# Nanobody mutations at an interface with an anti-sigma factor antagonist

The target was an anti-sigma factor antagonist from an unclassified Kitasatospora, possibly a single domain of it.

Target sequence: MTGRASTGGLLAVSCSEERDGVVVCTVNGALDVQTAETLQGALRPRLAATPPPEVLAVDLRGVGFCDSTGLNALLLLRSEAERAGTSLRLAGVRPRVWRVLDTTETATMFAVHARAADIRPARTRSGAG

Starting nanobody, numbered sequentially along the chain: QVQLVESGGGLVQAGGSLRLSCAASGSVSSVISEGWYRQAPGKQRELVATIFYEDFIVYADSVKGRFTISRDNAKNTVYLQMNSLKPEDTAVYYCRHHGYSEGRAGKYWGQGTQVTVSS

Here is the predicted structure of the unmutated complex.
């Protein structure tokens, strides 16, 4: 298992099946130096899918702490998603994590939603064909 | 979408007090944070105080112990009580509302209210 996203570890990540071009990965725990590789290992396989999803939503409702290492991991994943043609979006950001995004002026680098359920692809996939 | 109206600014002597109010109206939805920023002539806008959902409060070091932020959720109004004012506090004070509108985070700013502290 890449990423070692076990339920007994410091960080747990559970990703949904792709539905309507959206994959939702729910994250529980702290985002820091001890967990950055676990987060990346859990999400990168979804970015490597053929075809990759239109949207990868990272649901942070279970994340009460994020330091600069955790933030850097999210930014690297955003860059990796962009290269794959995937829109990486955040949801459920809690106050202490919002403070980190605001303090570092990185909030504008992400589309941030109140809930993962609010996330839809940027455009409607028409029935062309 | 969201309109913010600041009030309570003015001219005050050093050592005095002022209370700023910011009333939010319009399509107000889930609040992330509300706060006050200030901008003195020739300087960048800086944080004064922010109150996040779940009552997490952050103050700038320069105002700790003198300023207090509070919120009245029933009135959609945030307050800044400014005590022991100094000439260095002279600035335009802006209210900022940060919230989810149609499920997505966005920031809204007031027009600003002048605070002038004379020595």
């Amino acid at each position: 298992m890449t990423g070692r996203a076990s339920t007994g570890g410091l960080l747990a990540v559970s990703c949904s099946e792709e539905r309507d071009g959206v994959v939702v990965c729910t994250v529980n725990g702290a985002l820091d130096v001890q967990t950055a590789e676990t987060l990346q290992g859990a999400l990168r396989p979804r970015l490597a899918a053929t075809p990759p999803p239109e949207v990868l939503a990272v649901d942070l409702r279970g994340v009460g702490f994020c330091d600069s290492t955790g933030l850097n991991a999210l930014l690297l994943l955003r860059s990796e998603a962009e290269r794959a043609g995937t829109s990486l979006r955040l949801a459920g950001v809690r106050p202490r994590v919002w403070r980190v995004l605001d303090t570092t002026e990185t909030a504008t680098m992400f589309a941030v939603h109140a809930r993962a359920a609010d996330i839809r692809p940027a455009r409607t996939r028409s029935g062309a064909g | 979408q969201v309109q913010l109206v600041e009030s309570g600014g003015g001219l005050v002597q050093a050592g005095g007090s002022l209370r700023l109010s910011c009333a939010a109206s319009g399509s107000v939805s889930s609040v992330i944070s509300e706060g006050w920023y200030r901008q003195a002539p020739g300087k960048q806008r800086e944080l004064v105080a922010t109150i996040f959902y779940e009552d997490f409060i952050v103050y700038a070091d320069s105002v700790k112990g003198r300023f207090t932020i509070s919120r009245d959720n029933a009135k959609n109004t945030v307050y800044l009580q400014m005590n022991s004012l100094k000439p260095e506090d002279t600035a335009v004070y802006y209210c900022r509302h940060h919230g989810y509108s149609e499920g997505r985070a966005g920031k809204y700013w007031g027009q600003g209210t002048q605070v002038t502290v004379s020595s």

Nothing was tested in the laboratory, and all structures and effects on binding are model predictions.

## The CDR loops and the target surface

For p.Tyr100Lys/p.Gly103Asn, the predicted result was far poorer binding than that of the parent, initially the starting nanobody. In CDR3, Tyr100 had hydrogen-bonded to target Trp98 and lain against Trp98, His113 and Ala114, while Gly103 made a backbone hydrogen bond with Ala114. The mutant could not be placed reliably, perhaps because charged lysine replaced the aromatic ring poorly.

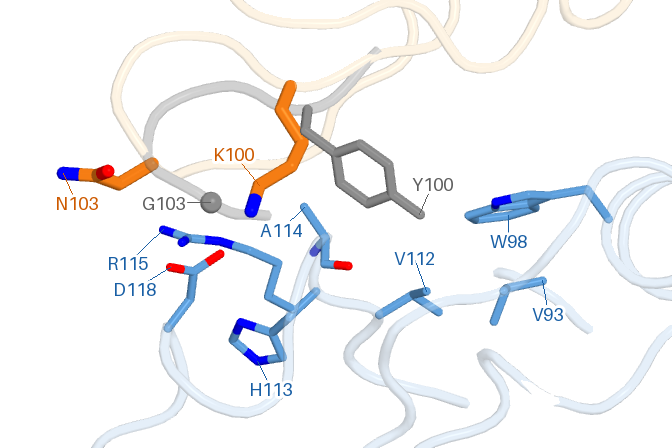
p.Tyr100Lys/p.Gly103Asn on the parent's pose near target Trp98, His113 and Ala114, with old side chains gray, new ones orange and target residues blue. The close-ups each come from a single predicted structure, whose polar contacts are dashed; some don't hold up in repeat predictions, and the text doesn't count them.

Against the parent, p.Phe56Tyr/p.Gly103Tyr was predicted to bind much more weakly. Phe56, in CDR2, had rested on target Pro95, Arg96 and Arg99. No dependable complex emerged, so the cost of adding a hydroxyl there could not be separated from that of replacing flexible Gly103 with a bulky ring.

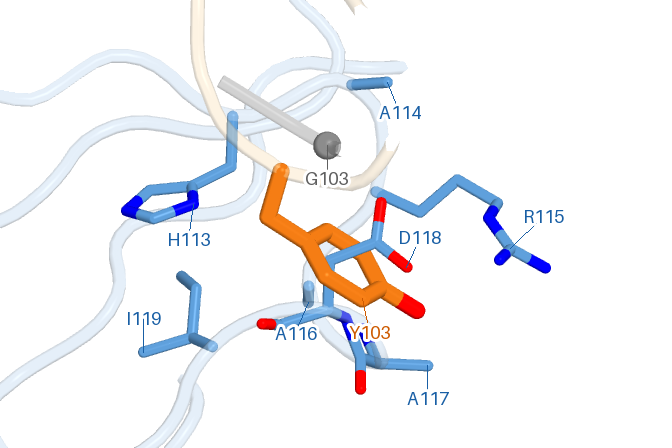
p.Gly103Tyr on the parent's pose, beside target His113, Ala114 and Arg115.

The binding prediction for p.Ile32Asp/p.Glu54Arg was a large loss. Ile32, in CDR1, had touched target Trp98, and Glu54, in CDR2, target Pro95. The mutant's position was unresolved, but a carboxylate against the indole, or a new positive charge near the target's arginines, could have been unfavorable.

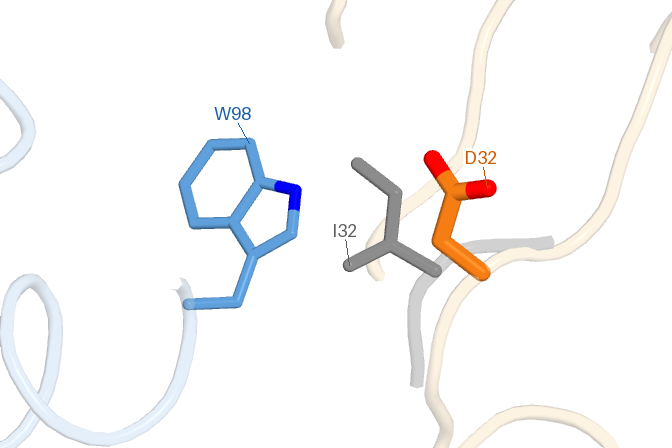
p.Ile32Asp on the parent's pose, beside target Trp98.

The p.Phe56Tyr/p.Ala105Val mutant was expected to bind far more loosely than the parent. Ala105, in CDR3, had contacted target Trp98 and made a backbone hydrogen bond with Val112. Again no reliable complex formed. The recurrence of p.Phe56Tyr cast suspicion on that mutation without isolating it.

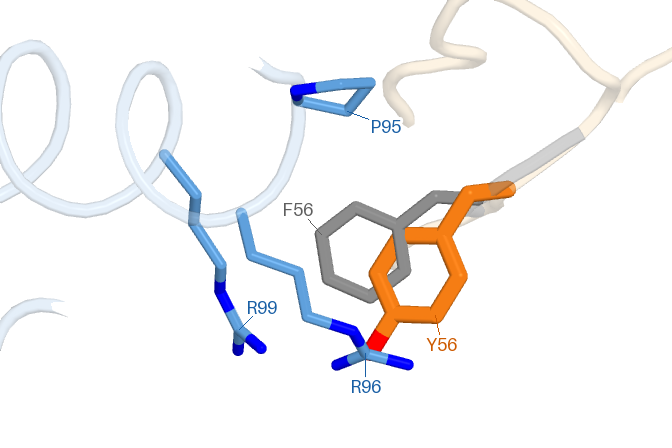
p.Phe56Tyr on the parent's pose, with target Pro95, Arg96 and Arg99.

For p.Phe56Trp/p.Tyr100His, the model predicted much poorer binding. Both positions stayed aromatic, yet the mutant had no trustworthy placement. Tryptophan may have been too large for the site by target Pro95, or histidine too small and polar to cover target Trp98.

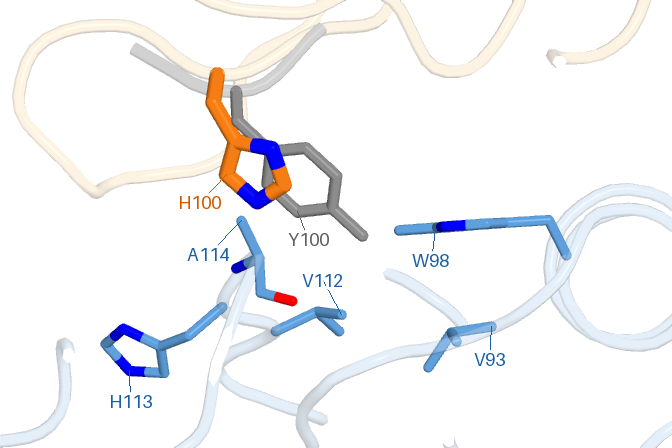
p.Tyr100His on the parent's pose, near target Trp98, His113 and Ala114.

## The surroundings of target Trp98

Relative to the parent, p.His98Leu/p.Tyr100Leu was predicted to bind more strongly, and it became the new parent. In CDR3, Leu98 kept the histidine's contact with target Trp98 and also reached Asp102. Leu100 gave up the tyrosine's hydrogen bond and settled against target Trp98 and Val112.

The loop's backbone pairing shifted: Gly103 now bonded to target Val112 instead of Ala114, and Ala105 lost its bond to Val112. Binder Lys107 lost its salt bridge to target Asp102, while binder Tyr53 gained contact with Trp98. Aliphatic packing may have outweighed the lost polar interactions, although neither leucine could be credited alone.

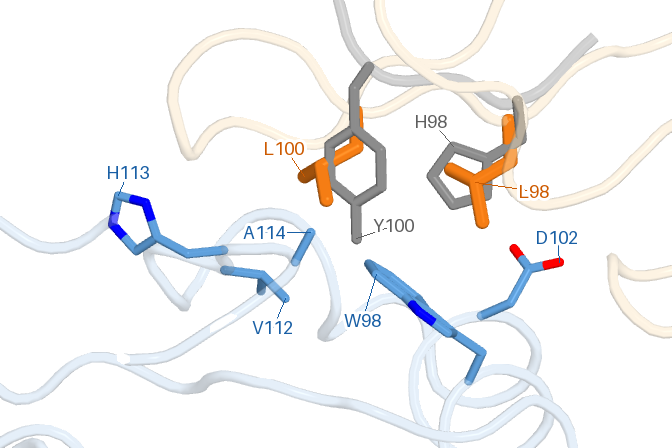
p.His98Leu/p.Tyr100Leu, with the old binder laid onto the new pose, near target Trp98, Asp102 and Val112.

The prediction for p.Ile32Thr/p.Val58Phe was a large loss of binding, and no credible complex was obtained. Threonine would offer target Trp98 less nonpolar surface than Ile32 had, and phenylalanine might crowd target Arg99, which CDR2 Val58 had touched.

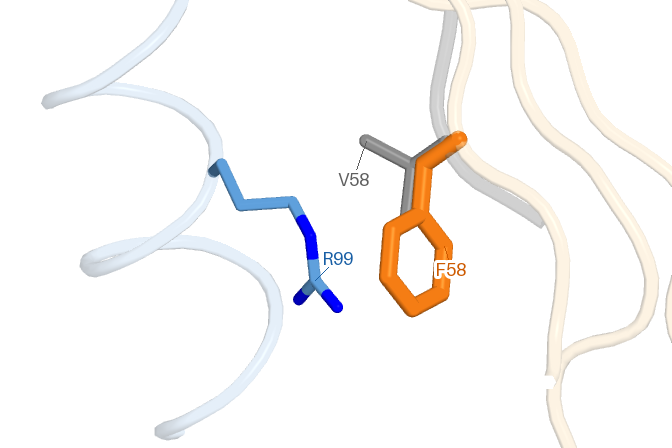
p.Val58Phe on the parent's pose, beside target Arg99.

The p.Phe52Tyr mutant was expected to bind more tightly and was carried forward. This CDR2 ring kept its contacts with target Trp98 and Arg99, reached Pro95, and now hydrogen-bonded to Asp102. Neighboring Tyr53 also gained contact with target Arg94. The gain belonged to this single mutation, probably because the hydroxyl found a carboxylate partner without sacrificing ring packing.

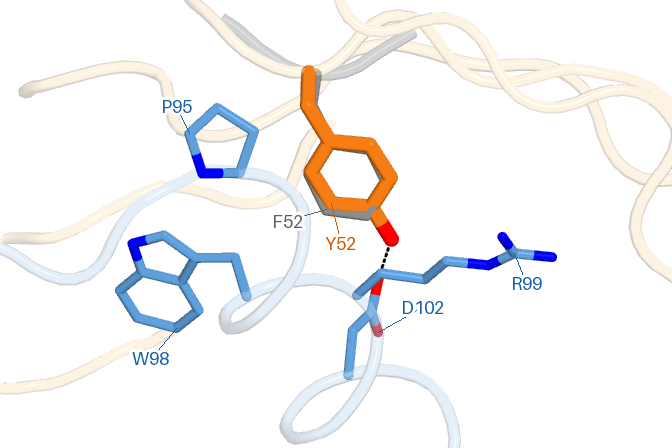
p.Phe52Tyr with target Pro95, Trp98, Arg99 and Asp102.

For p.Tyr53Ser/p.Leu98Val, the computed result was far poorer binding. Tyr53 had hydrogen-bonded to the backbone of target Val93 and covered Arg94, Pro95 and Trp98, whereas serine retained only Pro95. Binder Val98 lost target Trp98 and merely grazed Asp102, and binder Glu54 left Pro95. The shorter side chains apparently left the interface underfilled.

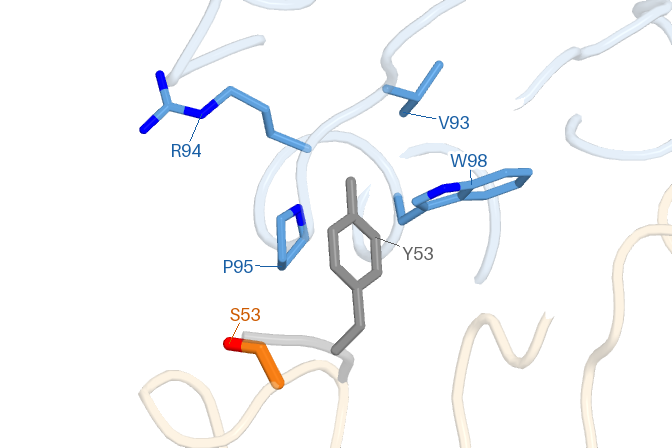
p.Tyr53Ser with target Val93, Arg94, Pro95 and Trp98.

Compared with the parent, p.Leu98Ser/p.Leu100Ala was predicted to be a much weaker binder. The leucines had together covered target Trp98, Asp102, Val112 and His113. The mutant could not be positioned with confidence, plausibly because so much nonpolar surface had been removed.

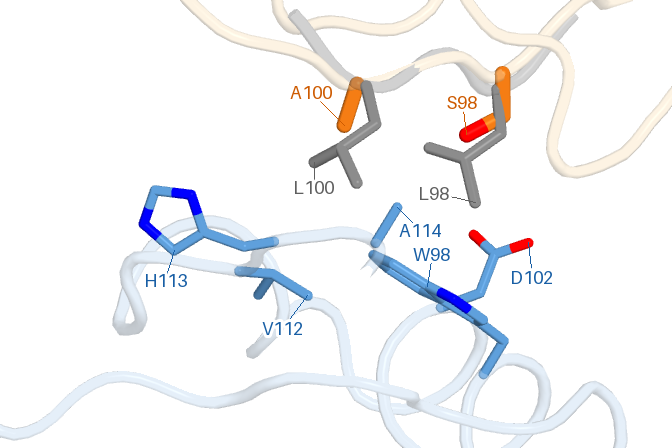
p.Leu98Ser/p.Leu100Ala on the parent's pose, near target Trp98, Asp102 and Val112.

The modelled effect of p.Ile32Trp/p.Leu98Tyr on binding was a large loss. Both original side chains had touched target Trp98. No reliable pose was available to explain the result, though large rings may have overfilled that space.

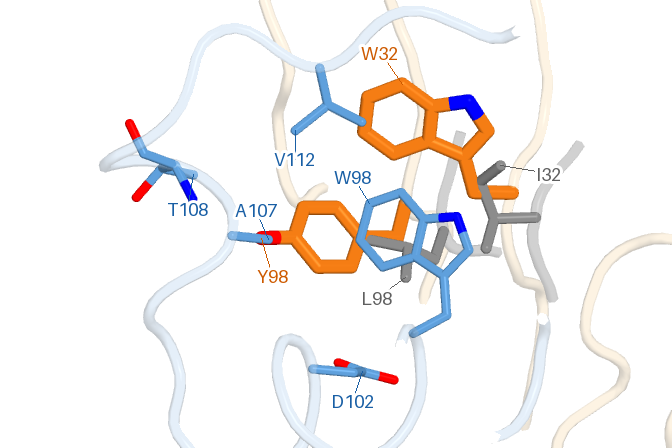
p.Ile32Trp/p.Leu98Tyr near target Trp98, Asp102 and Val112.

## The patches at target Pro95 and Val112

The p.Tyr53Lys/p.Gly103Lys mutant was predicted to bind more loosely than the parent. Lys53 only brushed target Pro95, giving up the tyrosine's other contacts. Lys103 kept the backbone bond to target Val112 and touched His113, but lay close to the like charge of Arg89. Binder Leu98 also lost target Trp98. Reduced packing and repulsion seemed to outweigh new contacts from binder Arg104 to target Phe110 and Ala111.

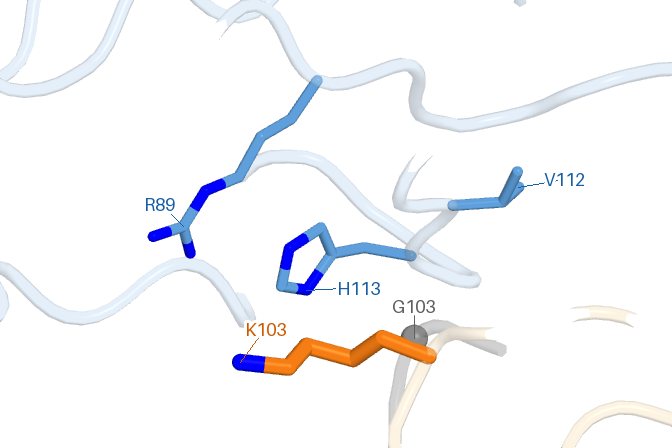
p.Gly103Lys with target Arg89, Val112 and His113.

For p.Leu100Ser, the predicted result was poorer binding. Serine hydrogen-bonded to the backbone of target Val112 but lost the leucine's packing on Trp98, Val112 and His113. Binder Leu98 and Ala105 also lost contact with target Trp98. This single mutation suggested that nonpolar bulk at position 100 was worth more than the new hydrogen bond.

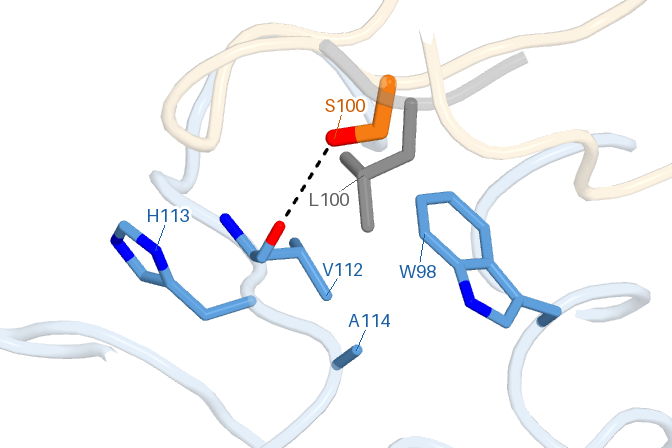
p.Leu100Ser with target Trp98, Val112 and His113.

Against the parent, p.Tyr53Ile/p.Ala105Val was computed to bind more strongly, and it was carried forward. Ile53 relinquished target Val93 and Arg94 but held Pro95 and Trp98. Val105 extended the alanine's contacts with target Trp98 and Ala107 to Thr108 and Val112. Binder Tyr52 gained packing on target Asp102, although Leu98 lost Trp98.

Compact hydrophobic side chains appeared to suit both sites, but their contributions were not separated. The earlier loss with p.Ala105Val had involved another parent and the accompanying p.Phe56Tyr.

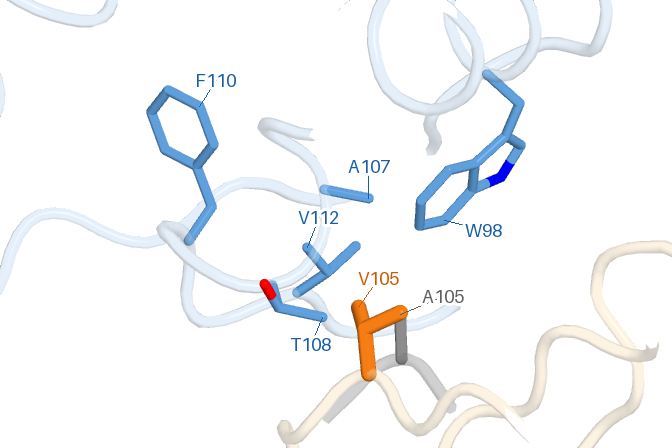
p.Ala105Val with target Trp98, Ala107, Thr108 and Val112.

The binding prediction for p.Phe56Gln/p.Val105Tyr was a large loss. Gln56 lost target Pro95 and Arg96 and scarcely reached Arg99. Tyr105 retained only target Trp98, suggesting that its ring did not fit the recess valine had occupied. Either change could have been responsible.

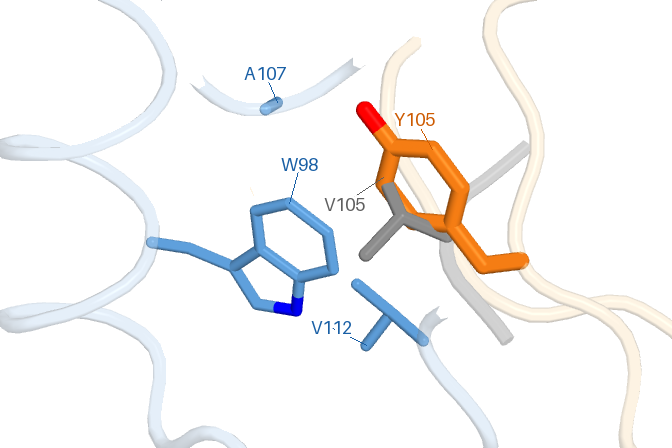
p.Val105Tyr, with the old binder laid onto the new pose, near target Trp98, Ala107 and Val112.

## The interface as a whole

The best design carried p.Phe52Tyr/p.Tyr53Ile/p.His98Leu/p.Tyr100Leu/p.Ala105Val. It was predicted to bind far better than the starting nanobody, with a confidently modelled interface.

Final sequence: QVQLVESGGGLVQAGGSLRLSCAASGSVSSVISEGWYRQAPGKQRELVATIYIEDFIVYADSVKGRFTISRDNAKNTVYLQMNSLKPEDTAVYYCRHLGLSEGRVGKYWGQGTQVTVSS

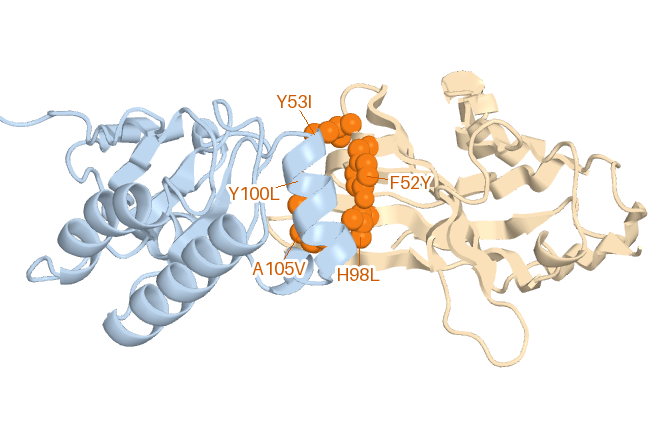
The final complex, with the target pale blue, the binder pale orange and side chains that differ from the start as orange spheres.

The predictions favored a close-fitting, largely hydrophobic surround for target Trp98, supplied by binder Ile32, Tyr52, Ile53 and Val105. In CDR3, they favored leucine at 100 against target Val112 and His113, leucine at 98 beside Asp102, and valine at 105 by Ala107 and Thr108. The evidence was most direct for Leu100 and for Tyr52, whose hydroxyl met target Asp102.

The favored design also retained binder Phe56 over target Pro95, Arg96 and Arg99, flanked by Glu54 and Val58, and Gly103 paired with the backbone of target Val112. Every mutant altering these positions fared worse, though each carried another mutation. Salt bridges joined binder Arg96 to target Asp102 and binder Lys107 to target Glu105, but neither binder residue was varied.

The predictions argued against small or polar replacements at binder positions 32, 53, 98 and 100. They also disfavored large rings at 32, 58, 98 and 105, and positive charge near target Arg89, although these last cautions rested on paired mutations alone.